Fitting a helical minibinder to a DUF177 protein

An aspartate sits on a loop of our target, with arginines from the binder reaching toward it. Nearby lie a helix that mixes acids with leucines and a loop bearing prolines and a phenylalanine. What should a binder offer such a surface?

The target is a DUF177 domain-containing protein from Verrucomicrobiota: MNPFHIDLRHLPGDGKQLQGTELASFFALPETDTARAESPLTYDLQVIRDDENLVITGSVEAEFSLECGRCLERYRQRVDIPDYVTEVPIEKEGIIDLTDAIREDILLTLPNFPRCEDGNVDPRDCPAEGRFDATESPLAPETPGTGKGVWSALDNLKN

We start from this 70-residue minibinder: NERIRELLEELFEVIEEMREELREIIRKIFRARSGSARRRLFRRLLRVYQRHMRRINRVMRQIFEALARQ

Folding the sequences together gives this model.
């Protein structure tokens, strides 16, 4: 059953509530993508017709794993959008499937170039820290002079 | 060697797939008749780009690993 099939002919004027979970396969991630869905999609959504658009509001949550581009170790990233809002155009009357829009919106929160620092579930340091950052090295802690990022370089030019 | 050649061919295939998919979506964006349709298509464009960039990054790392074995 696809809960995201919306029959416009039976959509109440004050909207329709969609609440539940979908299997991780909802995300349809291909084997060539290093991102993997690690949880079901959890959603609590309201769908309302506004003129020539469906407006979807509510919350979505899912957890993924990604491969860090520096160390090749996997890390976990939870996506939690408590104030999700999107529009889907009504191109033709009948049934509209919201699946692609919701899937795209959630997946777009994931990074193009994943790094361990993007992990927010049991976060850890990247074992390859510094290999791809000419200004960074995993050295013993230093009290002063720790600003080695891009913005740190700009601060040095001010001096 | 034969592995590196196969990986380079895969890289070119991925890049060409990306170019074709992006071009098709861009054409639809220029023809879209509402702001919401255009915004939806733009998000689709970003998703296609995201998907292929991760594929490209993985193939590139496989090439570097194969070169490191030499």
């Amino acid at each position: 059953m696809n809960p995201f099939h919306i029959d416009l002919r039976h959509l109440p004027g004050d909207g329709k509530q969609l609440q539940g979970t979908e299997l991780a396969s909802f995300f349809a991630l291909p084997e060539t993508d290093t991102a993997r869905a690690e949880s079901p999609l959890t959603y609590d959504l309201q769908v309302i017709r506004d003129d020539e658009n469906l407006v979807i509001t509510g919350s979505v949550e899912a957890e993924f794993s990604l491969e860090c581009g520096r160390c090749l170790e996997r890390y976990r990233q939870r996506v939690d959008i408590p104030d999700y809002v999107t529009e889907v155009p009504i191109e033709k009357e009948g049934i509209i499937d919201l699946t692609d829009a919701i899937r795209e919106d959630i997946l777009l929160t994931l990074p193009n170039f994943p790094r361990c620092e993007d992990g927010n579930v049991d976060p850890r340091d990247c074992p390859a820290e510094g290999r791809f950052d000419a200004t960074e090295s995993p050295l013993a802690p230093e009290t002063p002079g720790t600003g080695k990022g891009v913005w740190s370089a700009l601060d040095n030019l001010k001096n | 060697n034969e592995r590196i050649r196969e990986l380079l061919e895969e890289l070119f295939e991925v890049i060409e797939e990306m170019r074709e998919e992006l071009r098709e979506i861009i054409r639809k964006i220029f023809r879209a008749r509402s702001g919401s349709a255009r915004r939806r298509l733009f998000r689709r464009l970003l998703r296609v780009y995201q998907r292929h960039m991760r594929r490209i990054n993985r193939v590139m790392r496989q090439i570097f690993e194969a070169l490191a074995r030499q």

All structures and binding outcomes here come from computation, not measurement. Our aspartate is target D33. Every replacement falls in the binder's second helix, and the partners named for each binder residue belong to the target. Each candidate is made from, and compared with, the best design so far.

Is binding better after R54W and N57A, or not? Binder R54 forms a salt bridge with D33, hydrogen-bonds to the P111 backbone and rests against P114, while N57 touches F113. Not better: it is predicted to be far worse. No reliable bound arrangement emerges, so we have no new contacts to inspect. Losing the arginine's charge is a plausible cause.

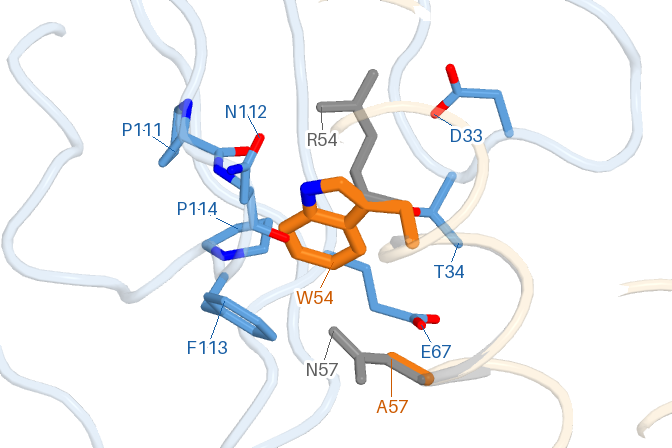
R54W and N57A are overlaid on the earlier pose near target D33, P111 and F113, with old side chains gray, new ones orange and target residues blue. Dashes in these pictures mark polar contacts in a single prediction; the text counts only contacts that most of the models share.

Suppose R40Y, R43V and R55Y were present. Binder R40 pairs with E104 and D105, hydrogen-bonds to T86 and the A101 backbone, and touches P89; R43 meets D105 and L108; R55 touches T32. Would this be a poorer binder? Yes, a far poorer one by prediction. Y40 retains only packing against A101, V43 scarcely reaches the target, and Y55 still touches T32. The acidic helix probably misses its positive partners.

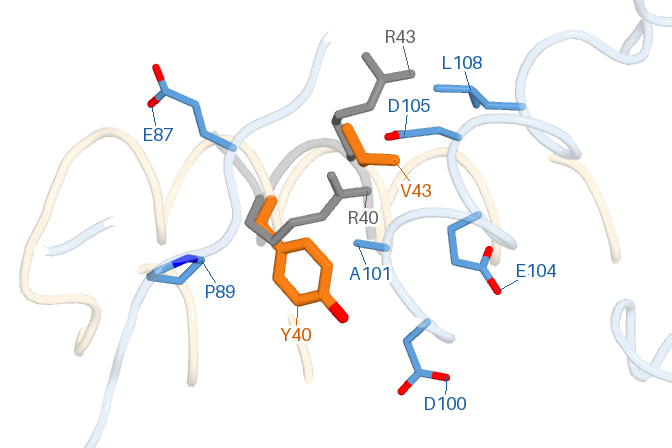
R40Y and R43V are shown with target A101, E104, D105 and L108.

Would R40D and R47N help or hurt? Both binder arginines face the acidic helix, where R47 lies along E104, L107 and L108 while pairing with D33. They hurt badly in the prediction, which finds no dependable placement for the binder. An aspartate facing E104 and D105 would likely be repelled.

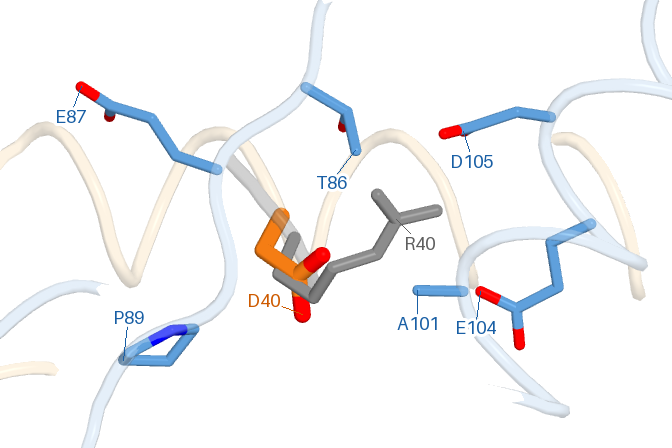
R40D is overlaid on the earlier pose beside target T86, E104 and D105.

Does binding improve with the gentler R43K, L46F and R54K? Binder R43 pairs with D105, L46 grazes L108, and R54 holds D33 and the P111 backbone. No, predicted binding is worse. K43 keeps its salt bridge and adds a hydrogen bond to T86, and F46 remains marginal, but K54 retains only P114. This suggests that position 54 needs arginine's reach and branched hydrogen-bonding tip as well as its charge.

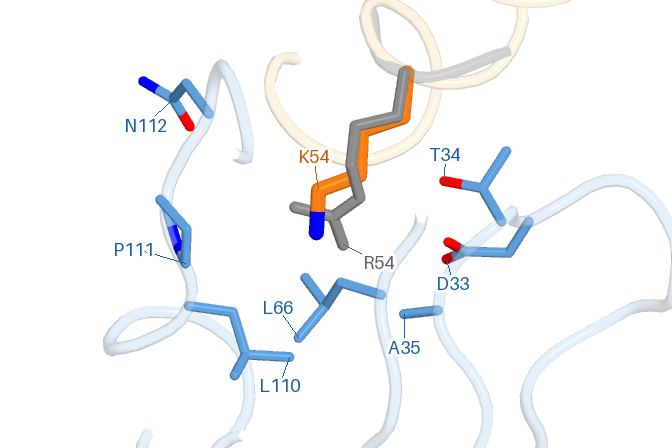
R54K is shown with target D33, L110 and P111.

Imagine R43Y together with Q50I. Binder R43 meets D105 and L108, while Q50 hydrogen-bonds to the L107 and L110 backbones and touches L108 and N112. Would binding suffer? Yes, severely, the prediction says. Y43 keeps only L108 and I50 only N112. Despite some new contacts elsewhere, binder R47 and R54 lose their salt bridges to D33, so the damage may extend beyond the replaced residues.

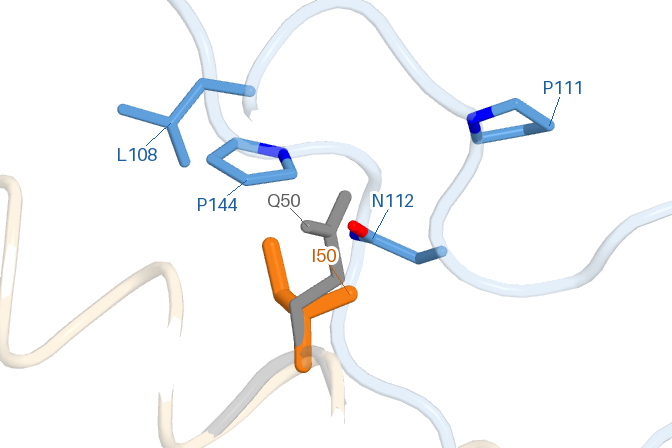
Q50I appears beside target L108, P111 and N112.

Do A37V and R43H help or hurt, given that binder A37 rests on P89 and R43 pairs with D105? They are predicted to hurt greatly. V37 touches E91 instead, and H43 keeps L108 but loses D105. Binder R40 also loses its bonds to E104 and the A101 backbone. Histidine, shorter and mostly neutral, seems a poor partner for this acidic patch.

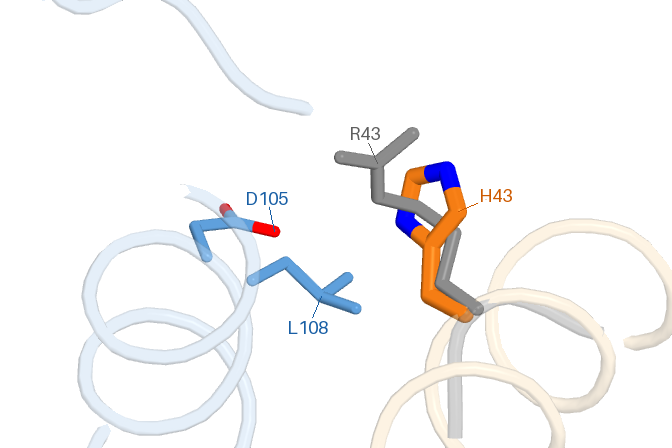
R43H is shown with target D105 and L108.

Is binding better after Q50N, R51Q and R61A, or not? Binder Q50 bonds to the L107 and L110 backbones, R51 touches P30, and R61 bonds to the G69 backbone and touches L72. Better, yes, by prediction, and we carry all three forward. N50 hydrogen-bonds to N112, Q51 touches P30 and D33, and A61 keeps L72. Binder R47 switches its salt bridge from D33 to E104, and N57 gains a bond to the N112 backbone. Shorter side chains may settle more easily against these loops, though no single replacement can take the credit.

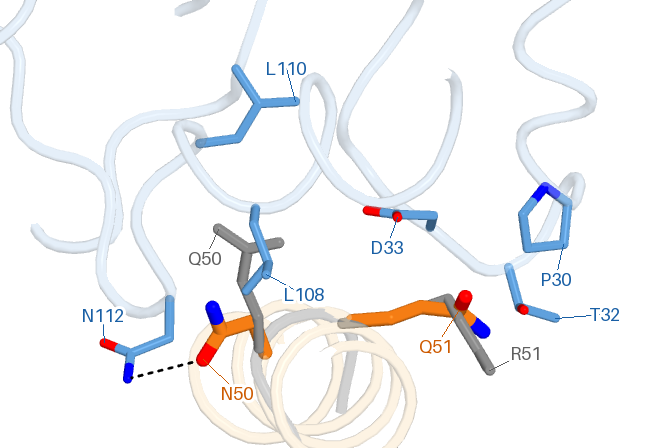
Q50N and R51Q appear with target P30, D33 and N112.

Suppose we add R54L and N57W, where binder R54 holds D33 and P111, and N57 meets N112 and F113. Would the binder be poorer? Yes, it is computed to be much poorer, and its position on the target becomes uncertain. Leucine cannot reproduce the arginine's polar bonds, and tryptophan may crowd the loop.

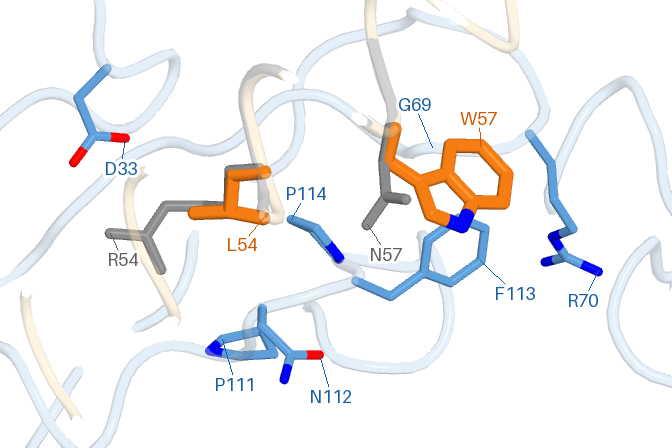
R54L and N57W are overlaid on the earlier pose near target D33, N112 and F113.

Would M53Q and N57A help or hurt? Binder M53 now only brushes N112, while N57 bonds to that residue's backbone and touches F113. They help, in the prediction, and both join the best design so far. Q53 lies against N112, A57 keeps F113, and binder F64 gains contact with F132, although N50 loses its hydrogen bond. Fit may matter more here than hydrogen bonding. Since N57A is tolerated in this setting, R54W becomes the likelier culprit in our first candidate.

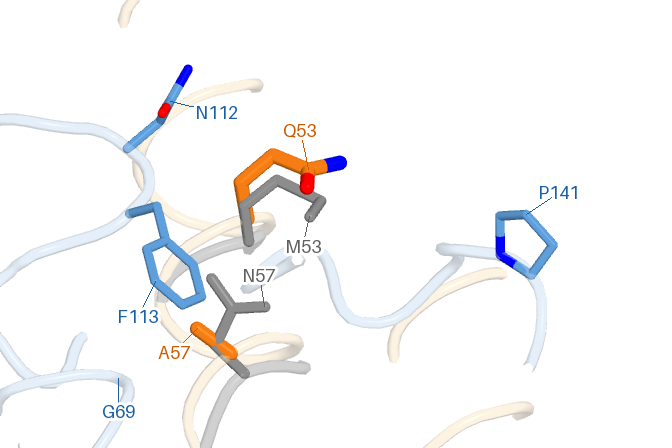
M53Q and N57A are shown with target N112 and F113.

Does binding improve with R40Y and Q62F? Binder R40 bonds to T86, A101 and D105 while lying against V88 and P89, and Q62 hardly reaches L72. No, it is predicted to be far worse. F62 does settle against L72, but Y40 again keeps only packing with A101. The added nonpolar contact apparently cannot repay that loss.

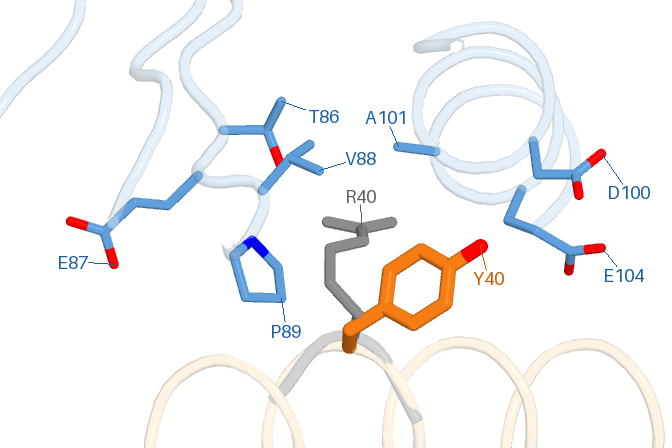
R40Y appears among target T86, V88, P89 and A101.

Suppose R40K and F64R were present, changing the binder's partner for T86 and D105 and its partner for F132. Would binding weaken? Yes, it is expected to. R64 still touches F132, but K40 merely grazes E91, and the binder shifts, losing the salt bridge from its R39 to E87. Positive charge alone seems insufficient at position 40.

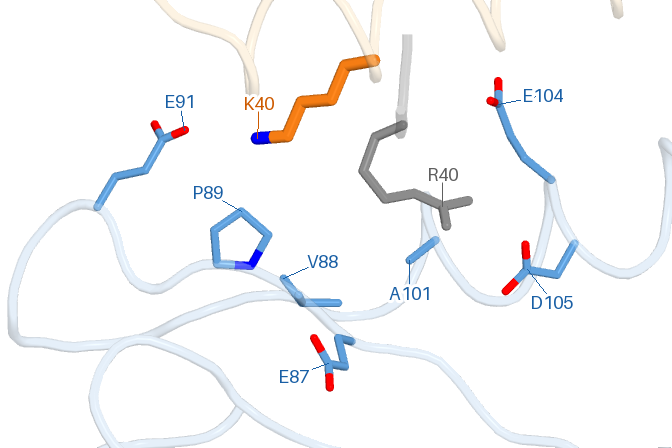
R40K is shown with target E87, E91 and D105.

Would F64E and L67I help or hurt, with binder F64 resting on F132 and L67 on V150 and A153? Neither, really: predicted binding is about the same, and we keep neither. E64 skims G149 and V150, while I67 touches G149. This end of the helix appears to tolerate quite different chemistry.

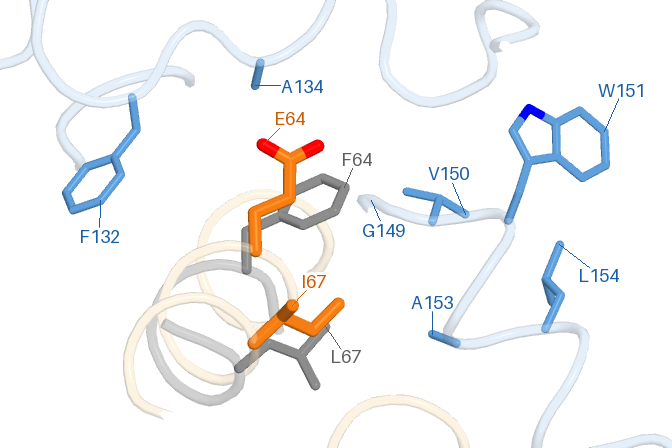
F64E and L67I appear near target F132, G149, V150 and A153.

Is binding better after R40L and A61K, where binder R40 bonds to T86, A101 and D105, and A61 touches L72? No, the computed result is far worse. K61 keeps L72 and adds a bond to the backbone of target R70. L40 lies against P89 and A101 but makes no polar bonds, which probably accounts for much of the decline.

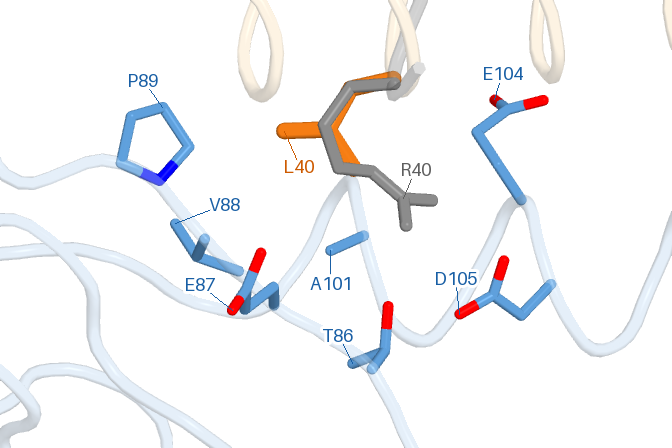
R40L is shown with target T86, P89, A101 and D105.

Imagine R47K, R58H and F64R. Binder R47 pairs with E104 and lies along L107 and L108; R58 touches T34 and pairs with E67, close to the like charge of target R74; F64 touches F132. Would this be a poorer binder? No, it is predicted to be about as good, and we do not adopt it. K47 keeps the packing without the salt bridge, H58 hydrogen-bonds to E67, and R64 bonds to the G69 backbone. The salt bridges at 47 and 58 may be dispensable.

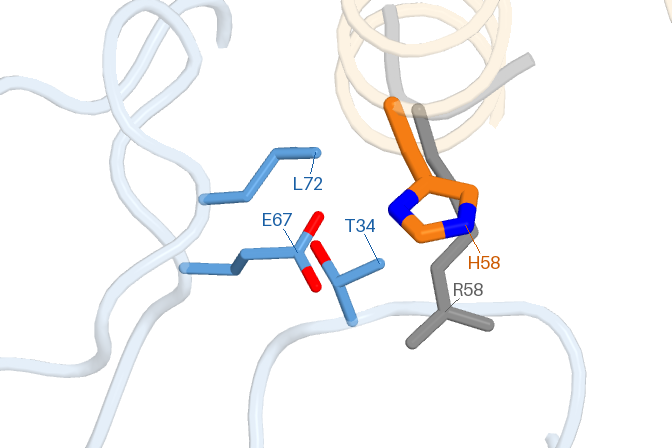
R58H appears beside target T34, E67 and L72.

Would R40L help or hurt alongside R55A? Binder R40 has its network around T86 and D105, and R55 touches T32. The pair hurts predicted binding. L40 again offers only packing, A55 nearly loses T32, and binder F64 leaves F132. The decline is smaller than with A61K, so the accompanying replacement matters, but the shared loss of R40 is the likely common cause.

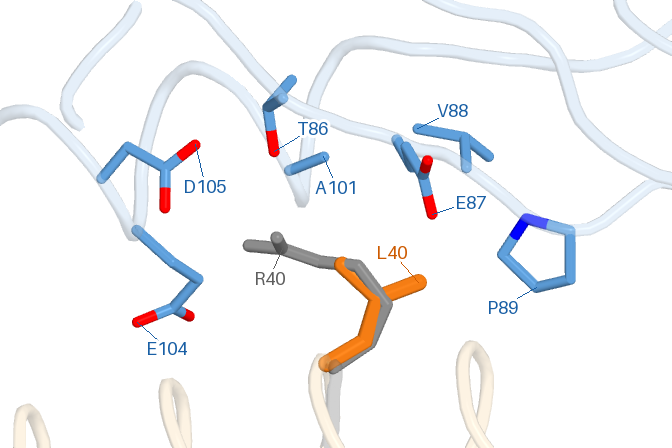
R40L is shown among target P89, A101, E104 and D105.

Is binding better after R47L and R58S, or not? Binder R47 lies over E104, L107 and L108, and R58 pairs with E67 near target R74. Better, yes, according to the prediction, and both are carried forward. L47 keeps the packing, S58 hydrogen-bonds to E67, and binder Q51 gains a hydrogen bond to D33. Leucine plausibly suits the target's leucines, and serine may relieve repulsion from R74, but we cannot separate their effects.

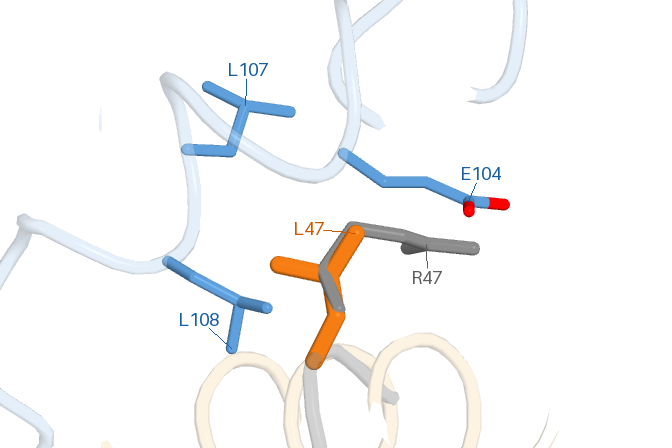
R47L appears with target E104, L107 and L108.

Suppose R54V and L67W were present, where binder R54 holds D33 and the P111 backbone, and L67 rests on A153 and L154. Would the binder become poorer? Yes, far poorer in the prediction, with no trustworthy complex to examine. Tryptophan may contribute, but the loss of R54 fits the other candidates that replace it.

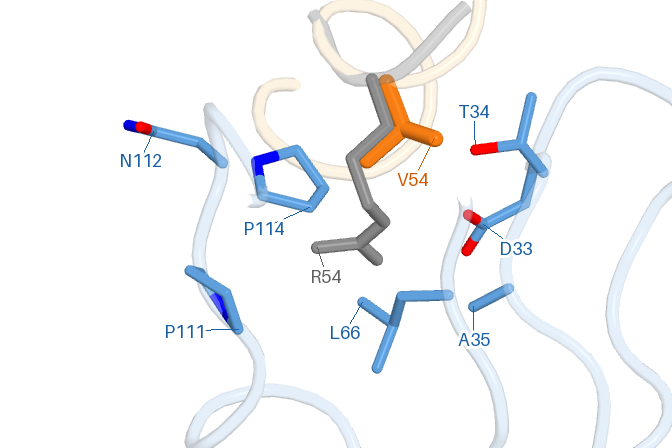
R54V is overlaid on the earlier pose near target D33, P111 and P114.

The best design overall therefore carries R47L, Q50N, R51Q, M53Q, N57A, R58S and R61A. It is predicted to bind far better than the start, with a confidently modelled interface, and its sequence is: NERIRELLEELFEVIEEMREELREIIRKIFRARSGSARRRLFRRLLLVYNQHQRRIASVMAQIFEALARQ

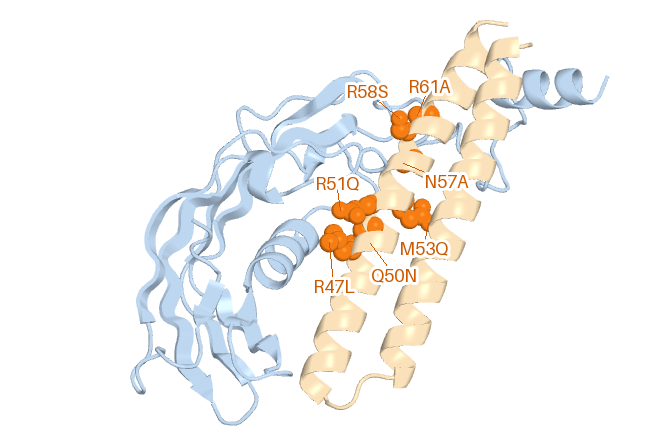
The final complex shows the target in pale blue and the binder in pale orange, with side chains that differ from the start as orange spheres.

So what does this target want? The predictions favor arginine at binder position 40, reaching target T86, A101, E104 and D105, and at 54, joining D33 to the P111 backbone. Every candidate replacing either fares worse, even with lysine, although each also carries other replacements. They also favor a positive side chain at 43, facing D105.

Around these anchors, the predictions favor smaller, uncharged residues: leucine at 47 against target L107 and L108, amides at 50 and 51 beside N112 and D33, alanines at 57 and 61 against F113 and L72, and serine at 58 beside E67. These preferences emerge in combination, as does glutamine at 53. Binder positions 64 and 67 supply nonpolar contacts with the target helix around V150 to L154, but seem less exacting. What the predictions discourage is giving up the arginines at 40 and 54, or the charge at 43, even when new contacts appear elsewhere.